A histidine on a β-strand, with a glycine on one side and a lysine two positions along on the other, marks this site on an archaeal Asp23/Gls24 family envelope stress response protein. Around it lies a largely hydrophobic sheet, edged by an N-terminal loop. All structures were computed, and every effect reflects a predicted interface score, not a measurement.

Target sequence: MITPDFAAYAIGIDVHFHRAVSVADLTGKVEGLLSRIASECVTAGAYLIGHIKCVVETDDKGYLAVSVVDAARPPQKRGGLEEGFGEADIIVNVLLYGLSRSRIQEIVDPLVHEMLSFPGAHLHIEDLEKEHQHEDHGDHDHEHGHHHDHH

Starting 73-residue minibinder: SVEIEILRYLSEEFVDFPENNGKLINAMKEVLKNPSKEGILKAMIDFVKAIGVPSDEVIKEIEEFVEEVLKKQ

In the starting model, binder helix 1 laid Ile4, Leu7 and Ser11 along target Leu48, Gly50 and His51. The following loop bonded to target Lys53 through Val15, and helix 2 reached from target Ile91 to Phe6. All mutations below were in the binder.

## Candidate 1: the face of helix 2

With p.Leu24Phe + p.Ile25Thr + p.Met28Lys, predicted affinity fell. Leu24 had rested on target Leu95, while Ile25 and Met28 met target Phe6. No reliable binding mode emerged. Added bulk, polarity or charge could each have disturbed this hydrophobic patch, and the starting design remained the running best.

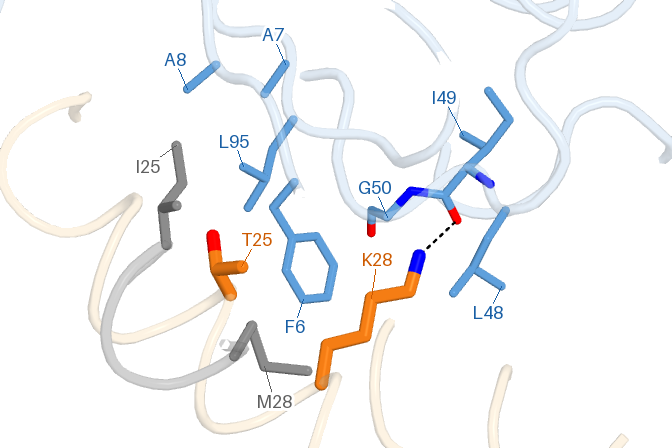
Binder p.Ile25Thr + p.Met28Lys near target Phe6, Ala7 and Leu95, with old side chains gray, new ones orange and target residues blue. In every panel, a dashed line is a polar contact in that particular model; the text goes by what most predictions agree on, which may be fewer bonds.

## Candidate 2: positions 7 and 19

Predicted affinity was about level after p.Leu7Ile + p.Glu19Lys. Ile7 kept the contact with target Gly50 and added Phe6 and Leu95, while Lys19 reached target His132. However, binder Pro18 left target Ile91, and binder Arg8 approached the like-charged target Arg73. Gains and losses may have cancelled, and neither mutation was kept.

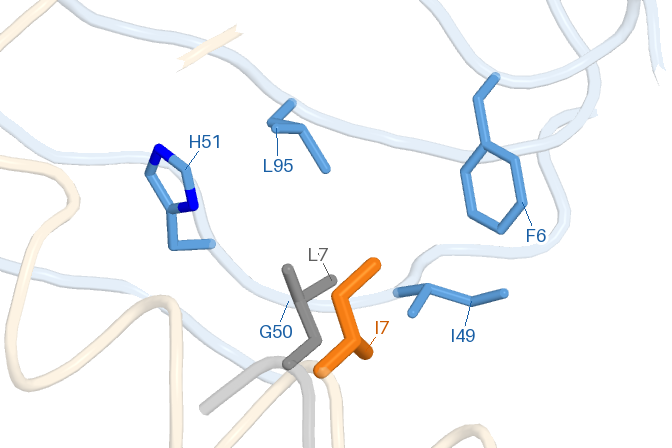
Binder p.Leu7Ile beside target Phe6, Gly50 and Leu95.

## Candidate 3: positions 15 and 32

The pair p.Val15Glu + p.Leu32Trp left predicted binding essentially unchanged. In the loop, Glu15 replaced a backbone hydrogen bond to target Lys53 with a salt bridge. On helix 2, Trp32 traded target Phe6 and Tyr97 for Pro4, and the binder moved. Neither exchange was carried forward.

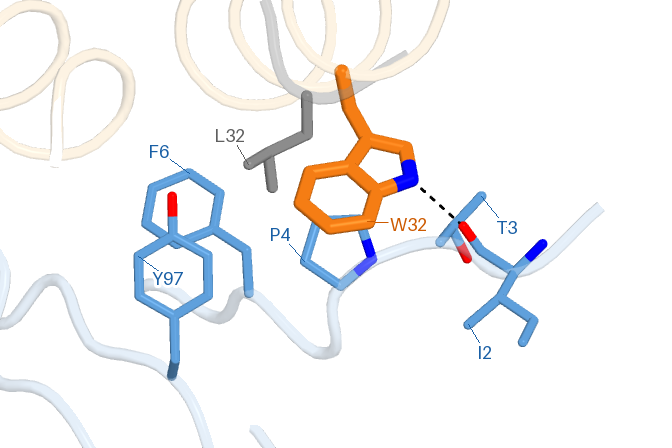
Binder p.Leu32Trp near target Pro4, Phe6 and Tyr97.

## Candidate 4: late helix 2

By the score, p.Lys29Tyr + p.Leu32Gly tied with the running best and was set aside. Tyr29 gave up the salt bridge to target Asp5, and Gly32 lost target Phe6 and Tyr97. These peripheral contacts seemed dispensable, although new ones with target His51 and Asn93 may have compensated.

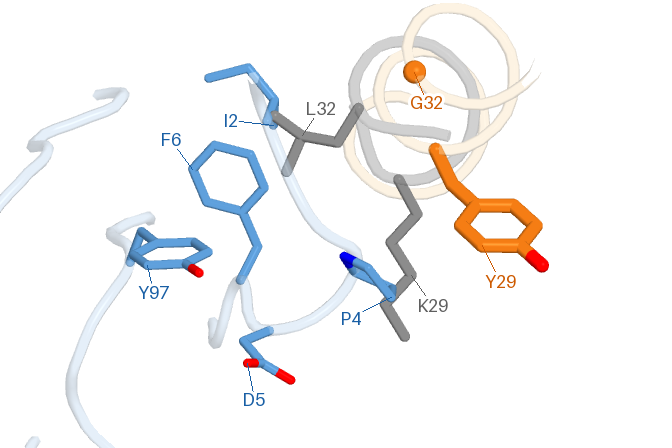
Binder p.Lys29Tyr + p.Leu32Gly near target Pro4, Asp5 and Phe6.

## Candidate 5: positions 29 and 32

No clear change in predicted affinity followed p.Lys29Ala + p.Leu32Phe, so the starting design stayed. Ala29 could not pair with target Asp5, and Phe32 retained target Tyr97 but not Phe6. Again, the salt bridge appeared to matter little.

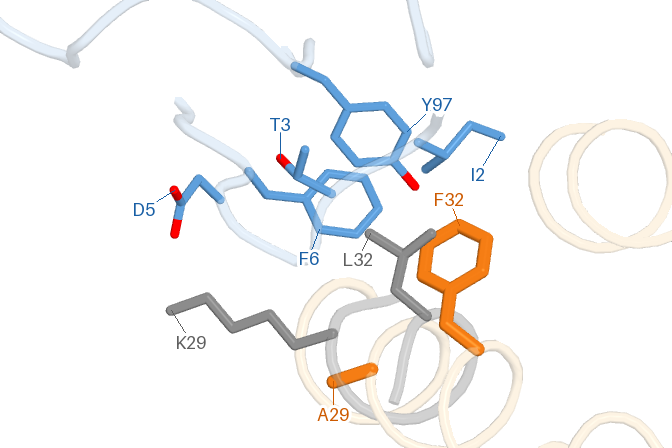
Binder p.Lys29Ala + p.Leu32Phe near target Asp5, Phe6 and Tyr97.

## Candidate 6: both helices and the loop

The combination p.Leu7Ser + p.Asp16Asn + p.Asn21Gln was predicted to impair binding and was dropped. Leu7 had covered target Gly50, Asp16 had only grazed the target, and Asn21 had hydrogen-bonded to target Asn93 and Glu129. The new complex could not be placed with confidence. Serine offers little hydrophobic surface and glutamine may overreach, but their effects could not be separated.

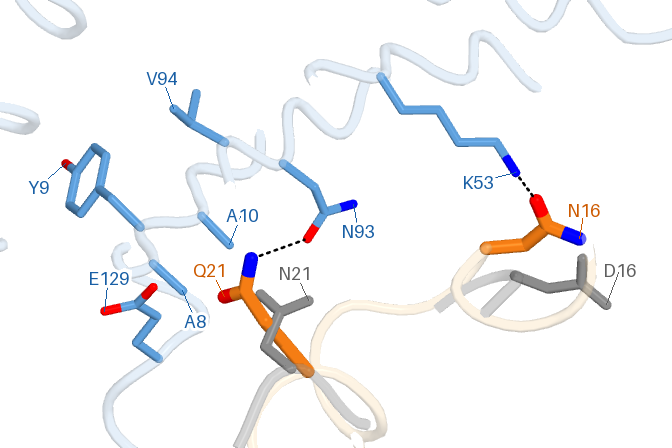
Binder p.Asp16Asn + p.Asn21Gln near target Lys53, Asn93 and Glu129.

## Candidate 7: the loop and helix 4

Predicted affinity rose with p.Phe17Tyr + p.Lys72Arg, which became the running best. Phe17 had merely brushed target Glu57, whereas Tyr17 hydrogen-bonded to it and leaned on target Ile91. Binder Asn21 also gained a bond to target His51. Position 72 stayed clear of the target, making the tyrosine's added hydroxyl the likelier, though unisolated, cause.

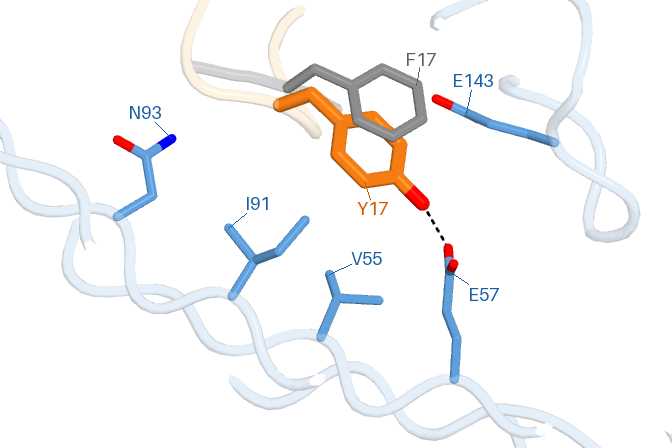
Binder p.Phe17Tyr beside target Glu57 and Ile91, with the old binder laid onto the new pose.

## Candidate 8: one position in each helix

The variant p.Leu7Glu + p.Glu19Trp was expected to be a much weaker binder and was discarded. Leu7 had sat against target Leu48 and Gly50, while Glu19 had no lasting partner. No dependable pose remained, plausibly because burying a carboxylate against nonpolar surface is costly.

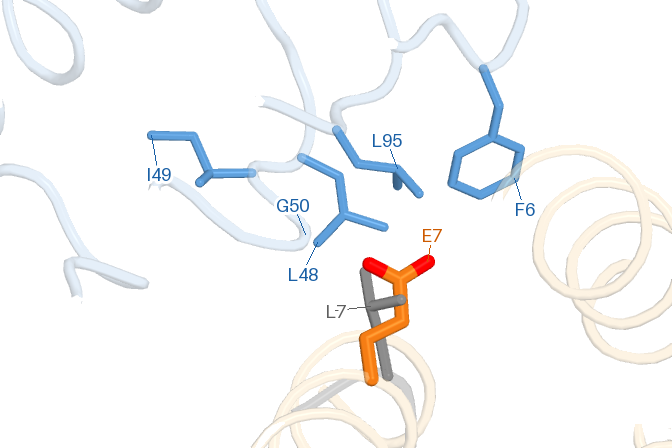
Binder p.Leu7Glu near target Leu48 and Gly50, with the variant laid onto the earlier design's pose.

## Candidate 9: positions 8 and 21

After p.Arg8Met + p.Asn21Leu, predicted affinity was far lower, and both were rejected. Arg8 had only skimmed target Val69, but Asn21 had hydrogen-bonded to target His51, Asn93 and Glu129. Leucine is similar in size yet cannot make those bonds, which may explain why the docking became uncertain.

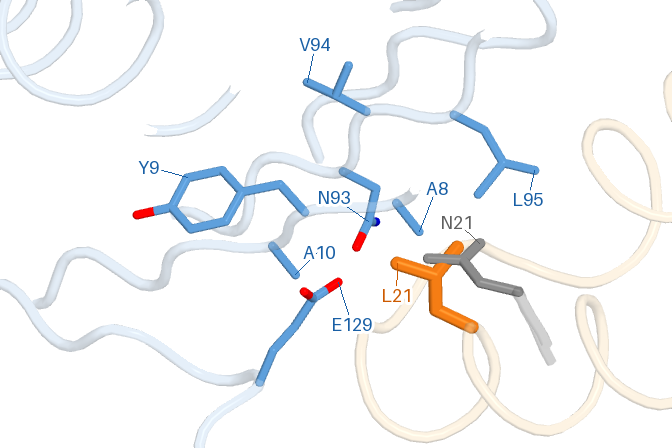
Binder p.Asn21Leu near target Ala8, Asn93 and Glu129.

## Candidate 10: positions 8 and 22

The pair p.Arg8His + p.Gly22Gln was superior by the score and was carried forward. Unlike the arginine, His8 nestled against target Gly50 and Val69 and hydrogen-bonded to the backbone of target Ile49 and Val69. Gln22 found no consistent partner yet. The binder resettled, drawing Met28 and Leu32 off target Phe6. The compact, polar ring probably suited this strand edge better.

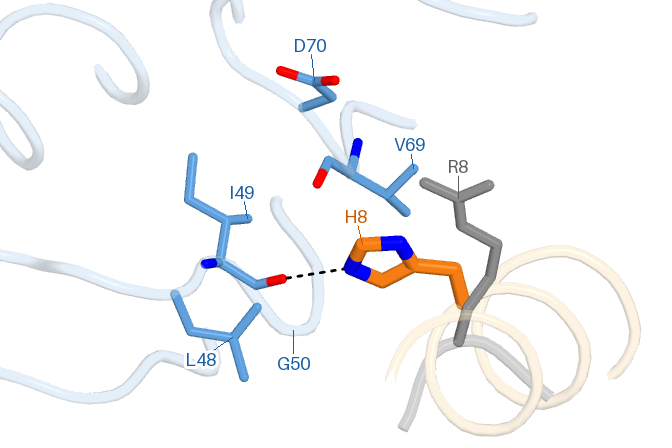
Binder p.Arg8His beside target Ile49, Gly50 and Val69.

## Candidate 11: helix 1 into the loop

Predicted binding weakened with p.Glu13Ser + p.Val15Trp, and the running best stood. Ser13 lost only a marginal contact with target Arg78, but Trp15 lost valine's packing against target His51 and its backbone bond to target Lys53. The binder shifted, suggesting that the indole was too large here.

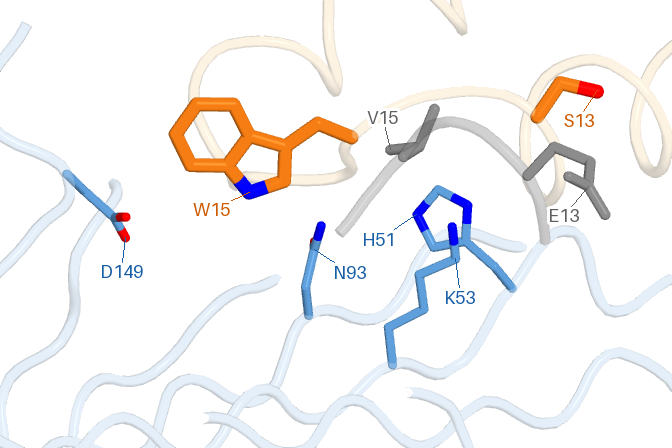
Binder p.Glu13Ser + p.Val15Trp near target His51 and Lys53.

## Candidate 12: positions 15 and 24

The conservative pair p.Val15Leu + p.Leu24Met was inferior by the score and was not kept. Leu15 still met target His51 and Lys53, and Met24 still met target Leu95, so local contacts did not explain the result. The binder did move, taking Leu7 off target Leu48 and Asp16 off target Val55.

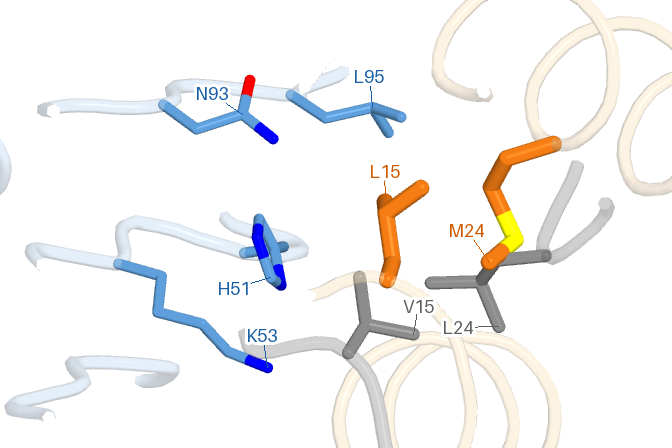
Binder p.Val15Leu + p.Leu24Met beside target His51, Lys53 and Leu95.

## Candidate 13: two isoleucines

Predicted affinity was higher for p.Ile4Thr + p.Ile25Gly, the new running best. Both residues made less contact than before, Thr4 with target Leu48 and Gly25 with target Phe6 and Leu95. Meanwhile, binder Asn21 regained target Leu95 and binder Lys29 reached target Phe6. Removing bulk may have let helix 2 seat better, despite glycine's usual cost to helix stability.

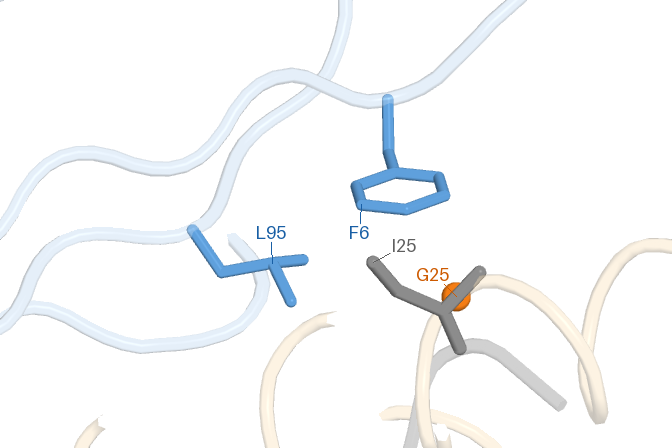
Binder p.Ile25Gly near target Phe6 and Leu95.

## Candidate 14: positions 17 and 22

With p.Tyr17Asp + p.Gln22Ile, predicted affinity fell sharply, and the pair was dropped. Tyr17 had engaged target Glu57 and Ile91, and Gln22 by now lay against target Phe6. No trustworthy complex was obtained. Aspartate would remove the ring and bring a negative charge toward that glutamate, a plausible double penalty.

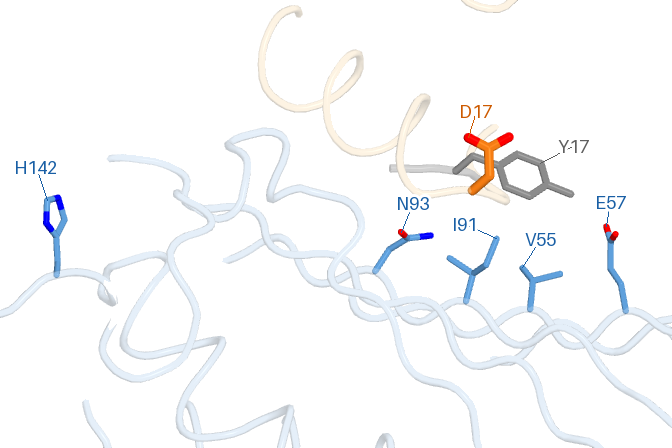
Binder p.Tyr17Asp near target Val55, Glu57 and Ile91.

## Candidate 15: positions 11 and 29

The mutations p.Ser11Glu + p.Lys29Ile were predicted to impair binding severely and were not retained. Ser11 had hydrogen-bonded to target His51 and, through a backbone bond, to Lys53, while Lys29 had touched target Phe6. The binding mode became indeterminate. Because position 29 had tolerated earlier changes, crowding by Glu11 was the likelier cause.

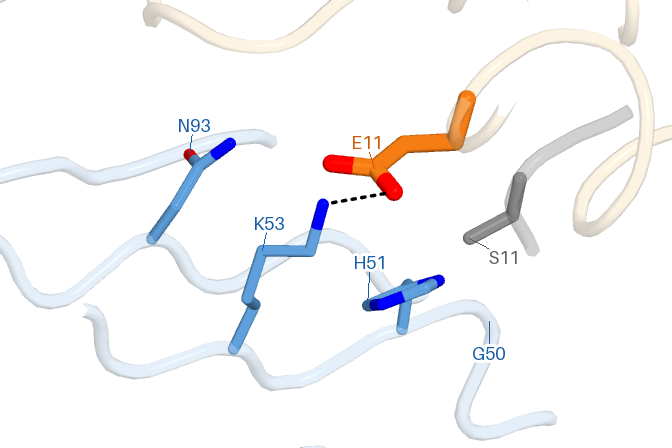
Binder p.Ser11Glu beside target Gly50, His51 and Lys53.

## Candidate 16: positions 12, 16 and 32

The triple p.Glu12Asp + p.Asp16Leu + p.Leu32Ile was expected to be a stronger binder and became the running best. Leu16 exchanged salt bridges with target Lys53 and Arg78 for packing against target Val55. Ile32 reached target Ile2, Asp12 stayed marginal, and binder Asn21 lost its bond to target Glu129. Hydrophobic contact may have outweighed exposed ion pairs, though no single mutation could be credited.

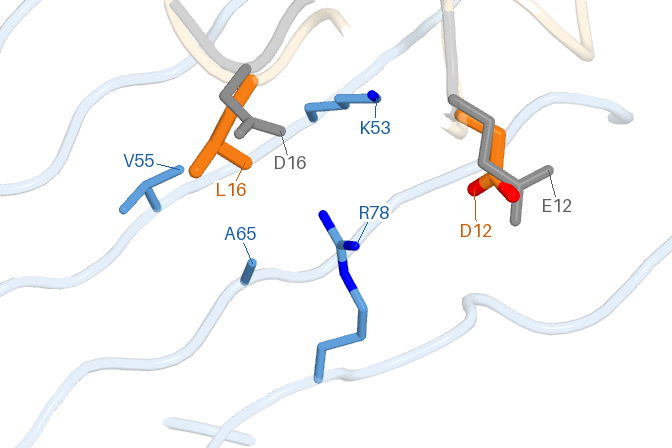
Binder p.Glu12Asp + p.Asp16Leu near target Lys53, Val55 and Arg78.

## Candidate 17: three loop positions

Predicted affinity was much lower with p.Tyr17Lys + p.Ser36Thr + p.Gln73Asn, so none was kept. Lys17 lost tyrosine's contacts with target Val55, Glu57 and Ile91, and binder Leu16 also left target Val55. Positions 36 and 73 remained outside the interface. A charge complementary to the glutamate apparently could not replace the ring.

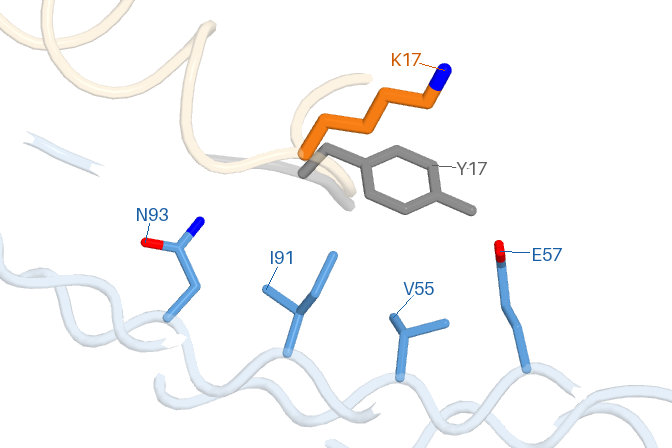
Binder p.Tyr17Lys near target Val55, Glu57 and Ile91.

## Candidate 18: positions 7 and 25

The pair p.Leu7Glu + p.Gly25Ser was far inferior by the score and was rejected. Leu7 had contacted target Leu48, Gly50 and Tyr97, while Gly25 lay lightly against target Phe6 and Leu95. As in candidate 8, no credible pose formed, pointing to the shared glutamate without clearing the serine.

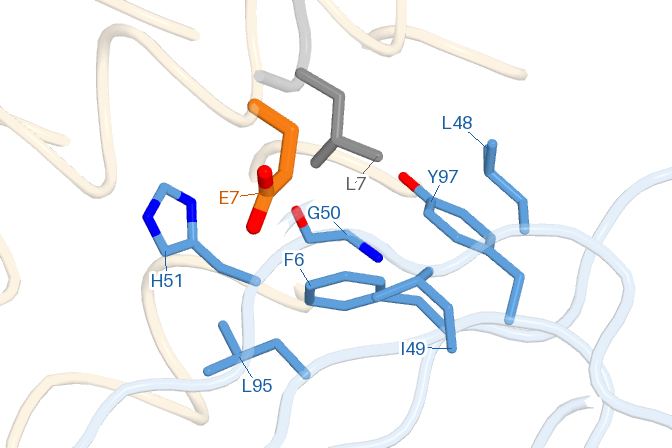
Binder p.Leu7Glu among target Leu48, Gly50 and Tyr97.

## Candidate 19: positions 13, 26 and 73

Predicted affinity fell steeply with p.Glu13Asn + p.Asn26Glu + p.Gln73Asn, leaving the running best unchanged. Of the three, only Asn26 had even grazed the target, at Phe6, so direct contacts did not explain the drop. As in candidate 17, which shared p.Gln73Asn, binder Pro18 lost target Asn93 and binder Asn21 switched from target His51 to Glu129.

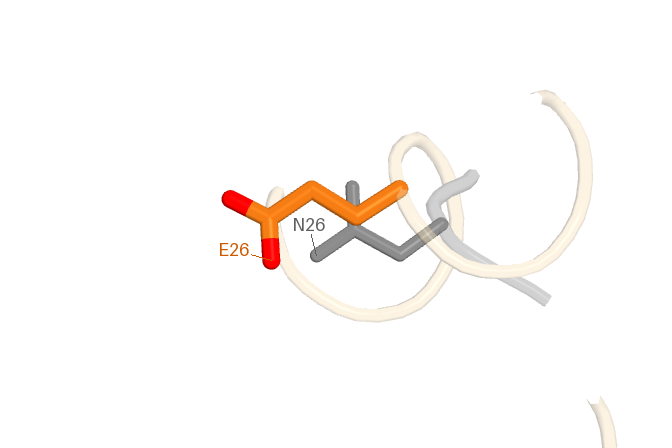
Binder p.Asn26Glu, with no target residue close enough to be drawn.

## The resulting design

Candidate 16 was the overall best, combining the mutations of candidates 7, 10, 13 and 16. Its interface was modelled confidently, and its predicted affinity was far higher than the starting design's.

Final sequence: SVETEILHYLSDEFVLYPENNQKLGNAMKEVIKNPSKEGILKAMIDFVKAIGVPSDEVIKEIEEFVEEVLKRQ

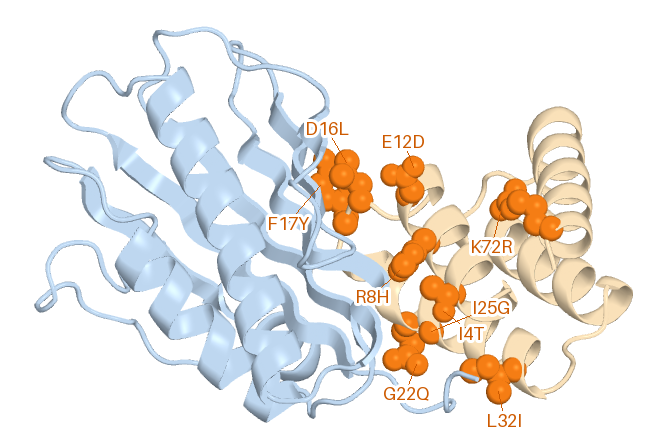
The final complex, with the target pale blue, the binder pale orange and side chains that differ from the start as orange spheres.

## What the target favored

Although no mutation was tested alone, the predictions favored an aliphatic residue at binder position 7 over target Leu48 and Gly50, and histidine at 8 against the target Ile49 backbone. Around target His51, they favored compact side chains: binder Ser11, Val15 and Asn21, the last also bonding to target Asn93. Binder Leu16, Tyr17 and Pro18 covered target Val55, Ile91 and Ala10, with the tyrosine hydroxyl reaching target Glu57. On helix 2, the preferred design kept Leu24 against target Leu95 and minimal bulk at 25, while positions 29 and 32 were permissive.

The changes to avoid, by these predictions, were polar or acidic residues at binder position 7, glutamate at 11, larger hydrophobes at 15, a charge in place of Tyr17, and replacement of Asn21. Salt bridges at the rim appeared expendable beside close packing and well-placed hydrogen bonds.